# Varying a helical minibinder against a Stenotrophomonas surface-adhesin E family protein

Target sequence: MIAVLLTLALSTSATTDRWVEVGATVVGGSVYVDKSTVVKSEDGTTVWVKFVGGGERVLGSPLAAEAMARVSFSCSHMTYSVHDVIRRDGAGRPLPPQATDKVDDRTVVPDTIYEALWNATCR

Starting binder, 66 residues: MREERDEEFVREAEEVRRSLSPEEAIEFMDRFLEEMQRRGASIETMRAVVRIFREHIREAEERAAA

Helices 2 and 3 of the binder face a site made mostly of loops: the target's V26 and V27, the region from G55 to the helical R57, and the stretch from D105 to T112. All structures and outcomes here are computed predictions, with nothing measured at the bench.

Each mutant carries swaps in the binder and is compared with the template, the best design up to that point.

## 1. D30Q+R47F+R54M

D30 forms a salt bridge with the target's R106. R47 lies against target P110 and pairs with D111, while R54 touches target V26 and hydrogen-bonds to the D111 backbone.

The mutant ranks worse, and the model cannot place it reliably. Removing charged partners of the target probably hurts, but the swaps cannot be judged separately.

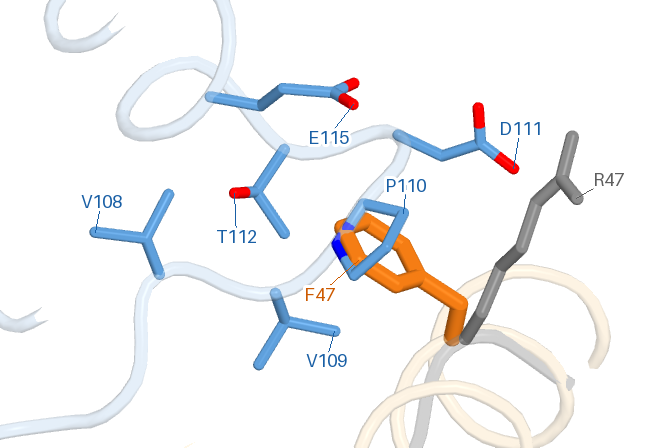
R47F overlaid on the template's pose near target P110 and D111, with the old side chain gray, the new one orange and target residues blue. Dashes in these pictures mark polar contacts in a single prediction; only those that persist from model to model count as bonds in the text.

## 2. E27D+E34D+E61M

On helix 2, E27 has no lasting partner and E34 rests on the target's R106. On helix 3, E61 only grazes target V27.

This combination is predicted to bind better and becomes the template. D27 remains free, D34 adds a salt bridge to R106, and M61 packs against V27. Binder I26 also gains target G55, and D30 gains target R57. Both the ion pair and the nonpolar contact plausibly help, though neither is isolated.

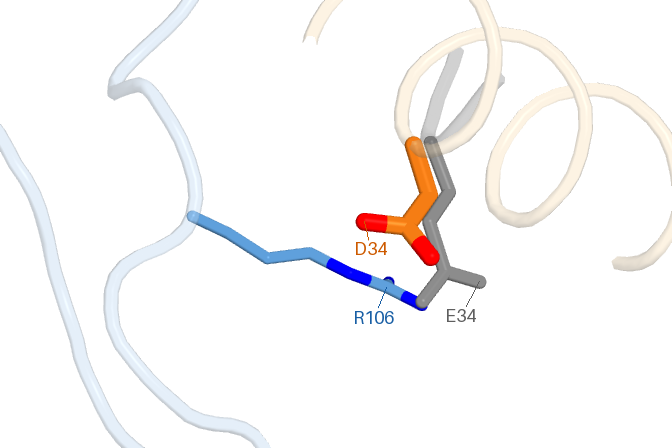
E34D beside target R106.

## 3. I26V+D27W

Binder I26 sits against the target's V26, G55 and E56; D27 makes no regular contact.

The modelled interaction gets weaker. The new valine merely brushes target V27, the tryptophan hardly reaches target T100, and D30 loses target R57. Shortening the isoleucine may loosen this edge, although the tryptophan could share responsibility.

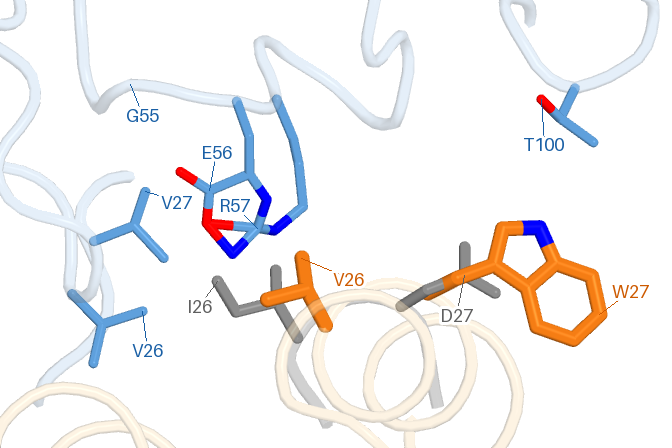
I26V+D27W with target V26, V27, G55, E56, R57 and T100.

## 4. R47H

R47, on helix 3, covers the target's P110 and makes a salt bridge with D111.

Histidine ranks better and is carried forward. It still touches both residues, now with a hydrogen bond to D111. A full positive charge seems unnecessary here, and the compact ring may suit the proline surface.

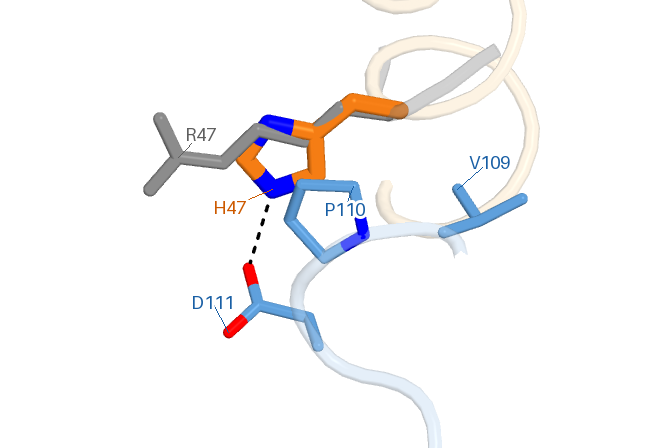
R47H with target V109, P110 and D111.

## 5. Q37M

Q37, on helix 2, packs along the target's R106 and T107, hydrogen-bonding to the backbone of D105 and T107 and to the T107 side chain.

By the model, this mutant is far less likely to bind, and no dependable pose emerges. Methionine is similar in size but lacks the amide, which suggests that the hydrogen bonds are what matter.

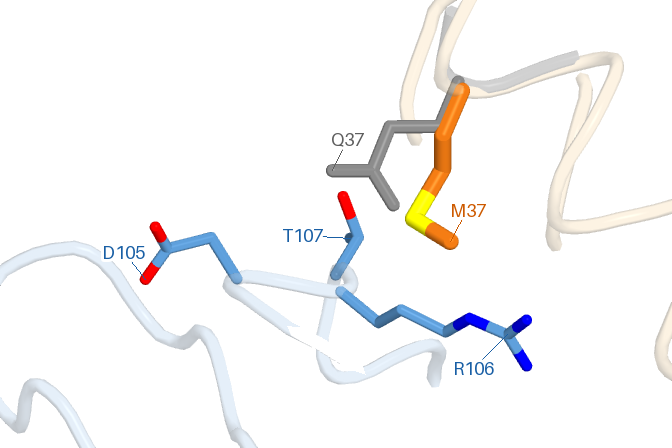
Q37M overlaid on the template's pose beside target D105, R106 and T107.

## 6. Q37W

Tryptophan now replaces the same glutamine, whose amide engages the target's D105–T107 backbone.

The design ranks far worse, with its placement uncertain. An indole can donate a hydrogen bond, but it is bulky and presumably cannot copy an amide that both donates and accepts.

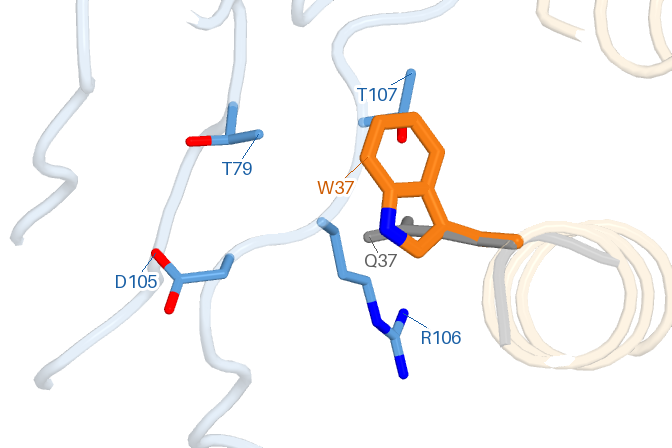
Q37W overlaid on the template's pose near target T79 and D105–T107.

## 7. R54Q

R54 lies against the target's V26 and D111 and donates a hydrogen bond to the D111 backbone.

Predicted binding is much worse, and the model settles on no clear complex. Glutamine is also a donor, so the likely deficit is reach, positive charge near the aspartate, or both.

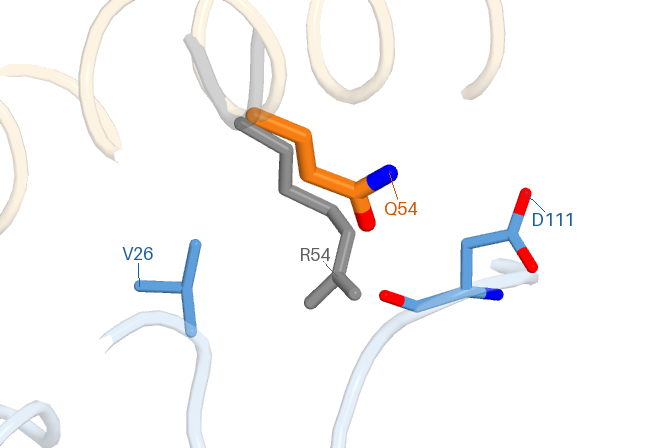
R54Q overlaid on the template's pose with target V26 and D111.

## 8. D30V

In the template, D30 forms salt bridges with the target's R57 and R106.

The modelled interaction becomes far weaker, without a trustworthy pose. Valine offers these arginines no countercharge, and its branched side chain is also a mediocre fit for a helix.

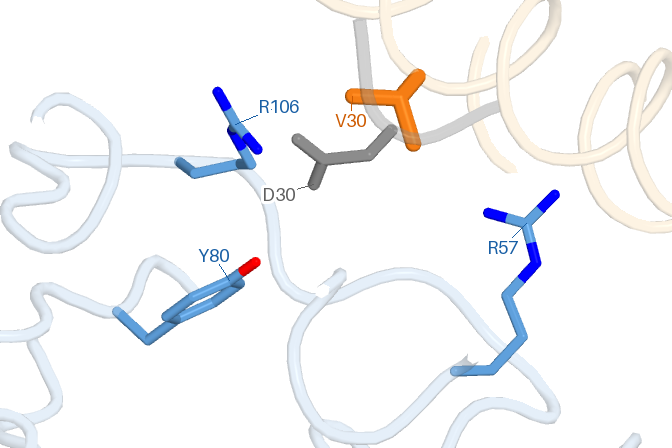
D30V with target R57, Y80 and R106.

## 9. Q37R+R54V

Both original residues hydrogen-bond to the target's backbone, Q37 at D105 and T107, and R54 at D111.

The pair ranks far worse and cannot be docked with confidence. Valine has no side-chain donor, and the new arginine would bring positive charge near target R106. Either could be enough.

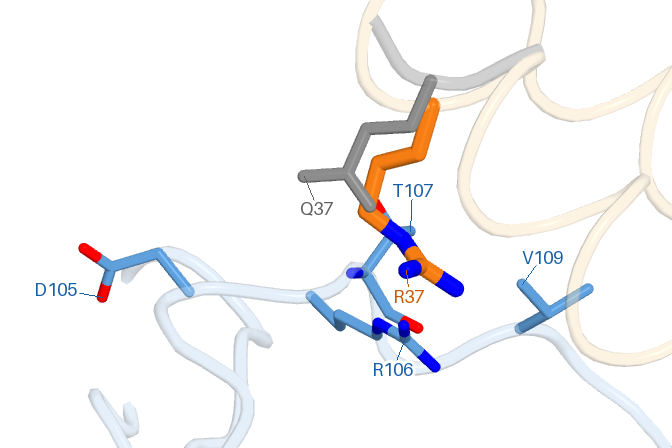
Q37R overlaid on the template's pose near target D105–T107 and V109.

## 10. M61D

M61, toward the end of helix 3, packs against the target's V27.

With aspartate, the binder is predicted to bind much worse. D61 finds no stable partner, binder I26 loses target G55 and E56, and D30 no longer packs on target R57. A short, charged side chain is a poor match for valine, and the methionine appears to steady this whole edge.

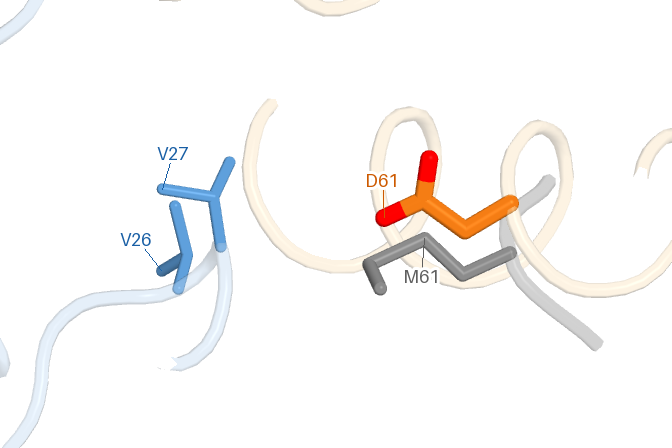
M61D near target V26 and V27.

## 11. D30E+D34V+R51K

D30 pairs with the target's R57 and R106, D34 also pairs with R106, and R51 makes only glancing contact with target D111.

The mutant ranks far worse, and its pose is unresolved. Losing the charge at 34 is a reasonable suspect, but the longer acid at 30 or the lysine may contribute.

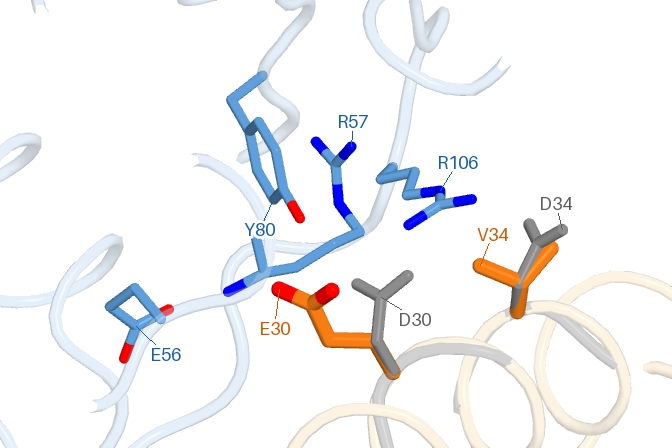
D30E+D34V overlaid on the template's pose with target E56, R57, Y80 and R106.

## 12. I26M+Q37F

Binder I26 rests on the target's G55 and E56, while Q37 hydrogen-bonds along target D105–T107.

Binding becomes far less likely by the model, which finds no convincing arrangement. Phenylalanine cannot replace the amide's bonds. Given the single swaps at 37, that could explain the result, so we learn little about I26M.

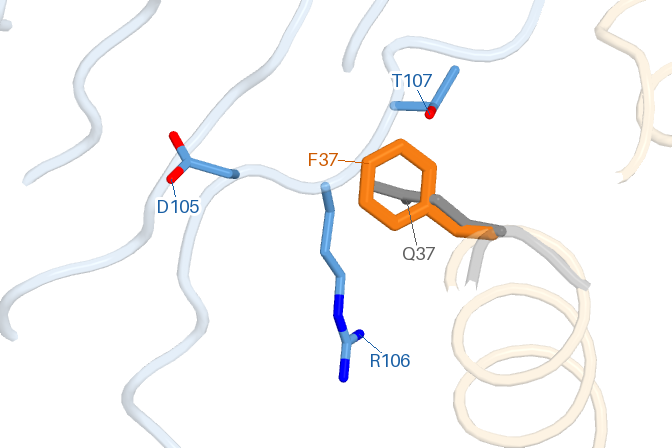
Q37F overlaid on the template's pose beside target D105, R106 and T107.

## 13. M46N

M46, on helix 3, makes a nonpolar contact with the target's V109.

Asparagine ranks far worse and leaves the binder without a well-defined position. It is shorter and polar, so it probably covers the valine poorly, and it tends to destabilize helices.

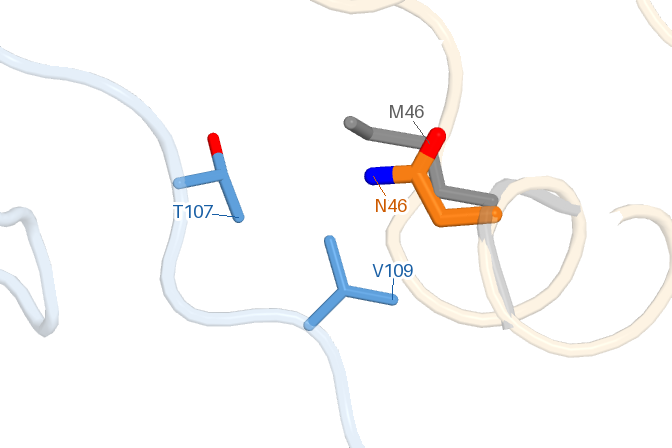
M46N overlaid on the template's pose near target T107 and V109.

## 14. V50M

V50 nestles against the target's V109, D111 and T112.

The modelled interaction weakens sharply. Methionine touches the same residues, so the contacts do not explain the drop. Perhaps the space suits only a compact side chain.

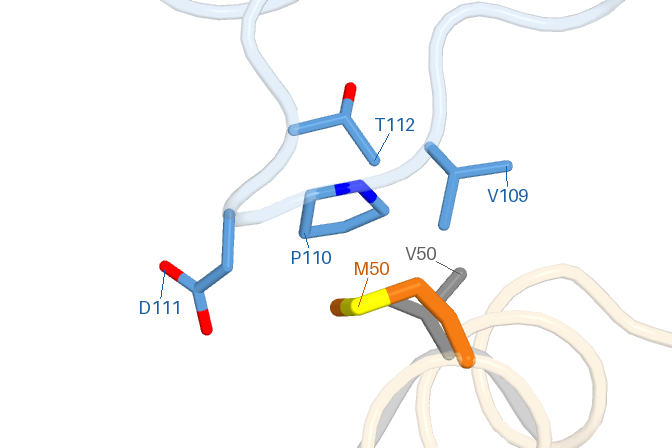
V50M with target V109, P110, D111 and T112.

## 15. I43L+M61F

At opposite ends of helix 3, I43 touches the target's P110 and M61 touches its V27.

Together these swaps are predicted to bind far worse. L43 and F61 keep the same partners, leaving no evident cause. Shape may matter beyond hydrophobicity, but we cannot tell at which position.

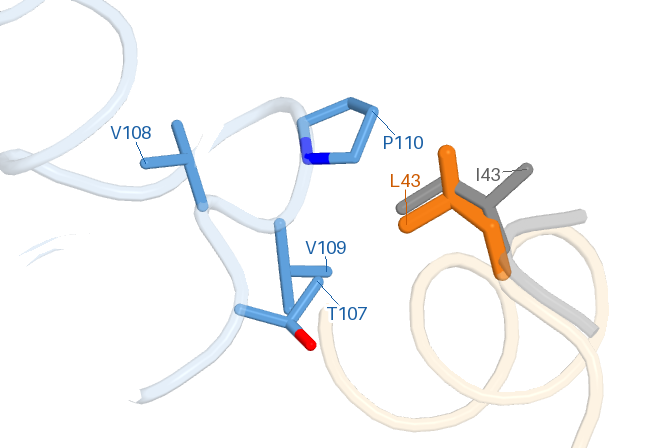
I43L with target T107, V108, V109 and P110.

## 16. I26F+I57M+M61Y

Binder I26 contacts the target's G55 and E56, binder I57 its V26, and M61 its V27.

This mutant ranks far worse. F26 shifts to target T25, M57 spans target V26 and V27, Y61 stays on V27, and D30 loses its packing on target R57. The larger rings may displace this edge, though no single swap can be blamed.

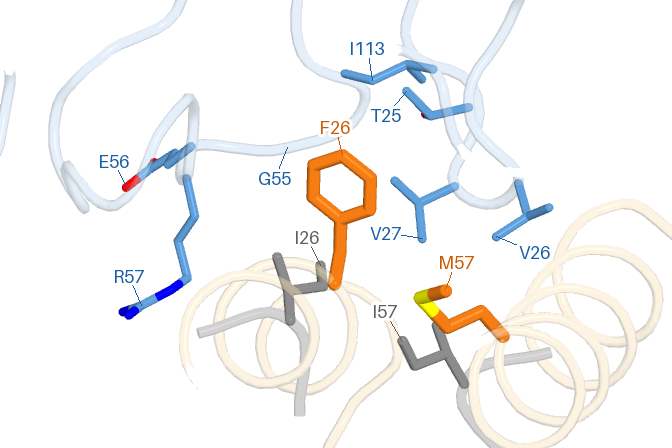
I26F+I57M with target T25–V27 and G55–R57.

## 17. M46Q

Glutamine takes the place of the methionine that packs against the target's V109.

Predicted binding is worse, though less severely than with asparagine. Q46 still reaches V109, and binder I26 picks up target V26. Length seems to preserve the contact, while an amide probably suits the valine less well than methionine's nonpolar tip.

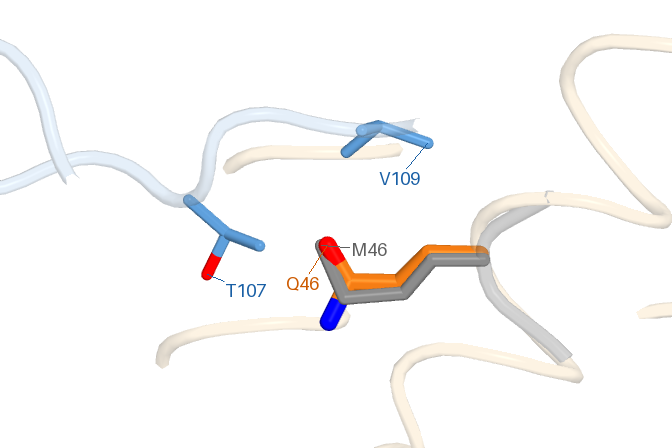
M46Q near target T107 and V109.

## 18. R54K+A60E

R54 touches the target's V26 and D111 and hydrogen-bonds to the D111 backbone. A60 has no consistent target contact.

The mutant ranks better, and both swaps are kept. K54 retains V26 and the backbone bond but no longer packs on D111, and E60 stays clear of the target. Lysine evidently can serve as the long, positive donor, but the contacts do not show which swap brings the gain.

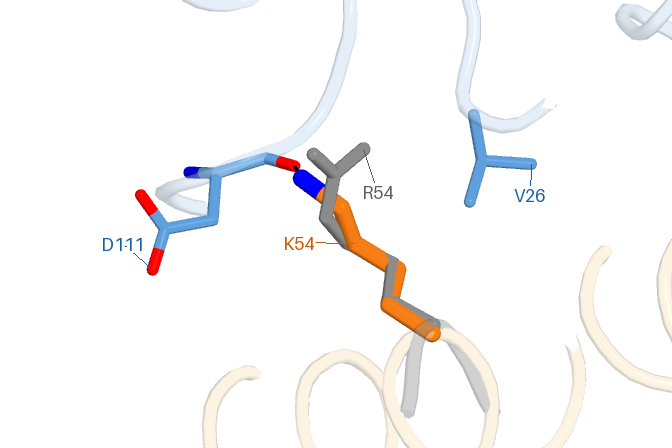
R54K with target V26 and D111.

## The resulting design

Mutant 18 is the best overall, carrying E27D+E34D+R47H+R54K+A60E+E61M. It ranks far better than the start, and its predicted interface is confident.

Final sequence: MREERDEEFVREAEEVRRSLSPEEAIDFMDRFLDEMQRRGASIETMHAVVRIFKEHIREEMERAAA

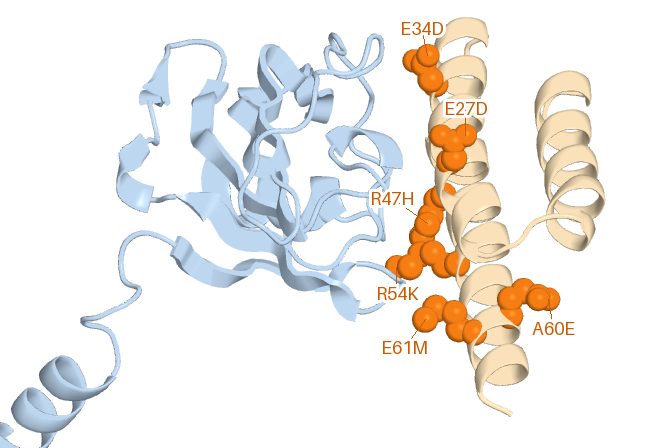
The final complex, with the target pale blue, the binder pale orange and side chains that differ from the start as orange spheres.

## What this target wants

The predictions favor polar partners for the target's exposed backbone: glutamine at binder position 37 for D105 and T107, and a long, positive donor at 54 for D111. At 47, histidine is preferred over arginine against target P110 and D111.

They also favor aspartates at 30 and 34, near target R57 and R106. The salt bridges are less certain, since the final model shows only packing there and puts D30 near the like-charged target E56.

The remaining contacts are nonpolar. Binder I43, M46 and a compact V50 cover the target's V109–T112 loop, while I26, I57 and M61 meet its V26, V27 and G55.

By the model, the changes to avoid are losing the amide at 37, neutralizing 30 or 54, putting a polar residue at 46 or an acid at 61, and enlarging 50. Aromatics at 26 and 61 also look unfavorable, though they appear only alongside other swaps.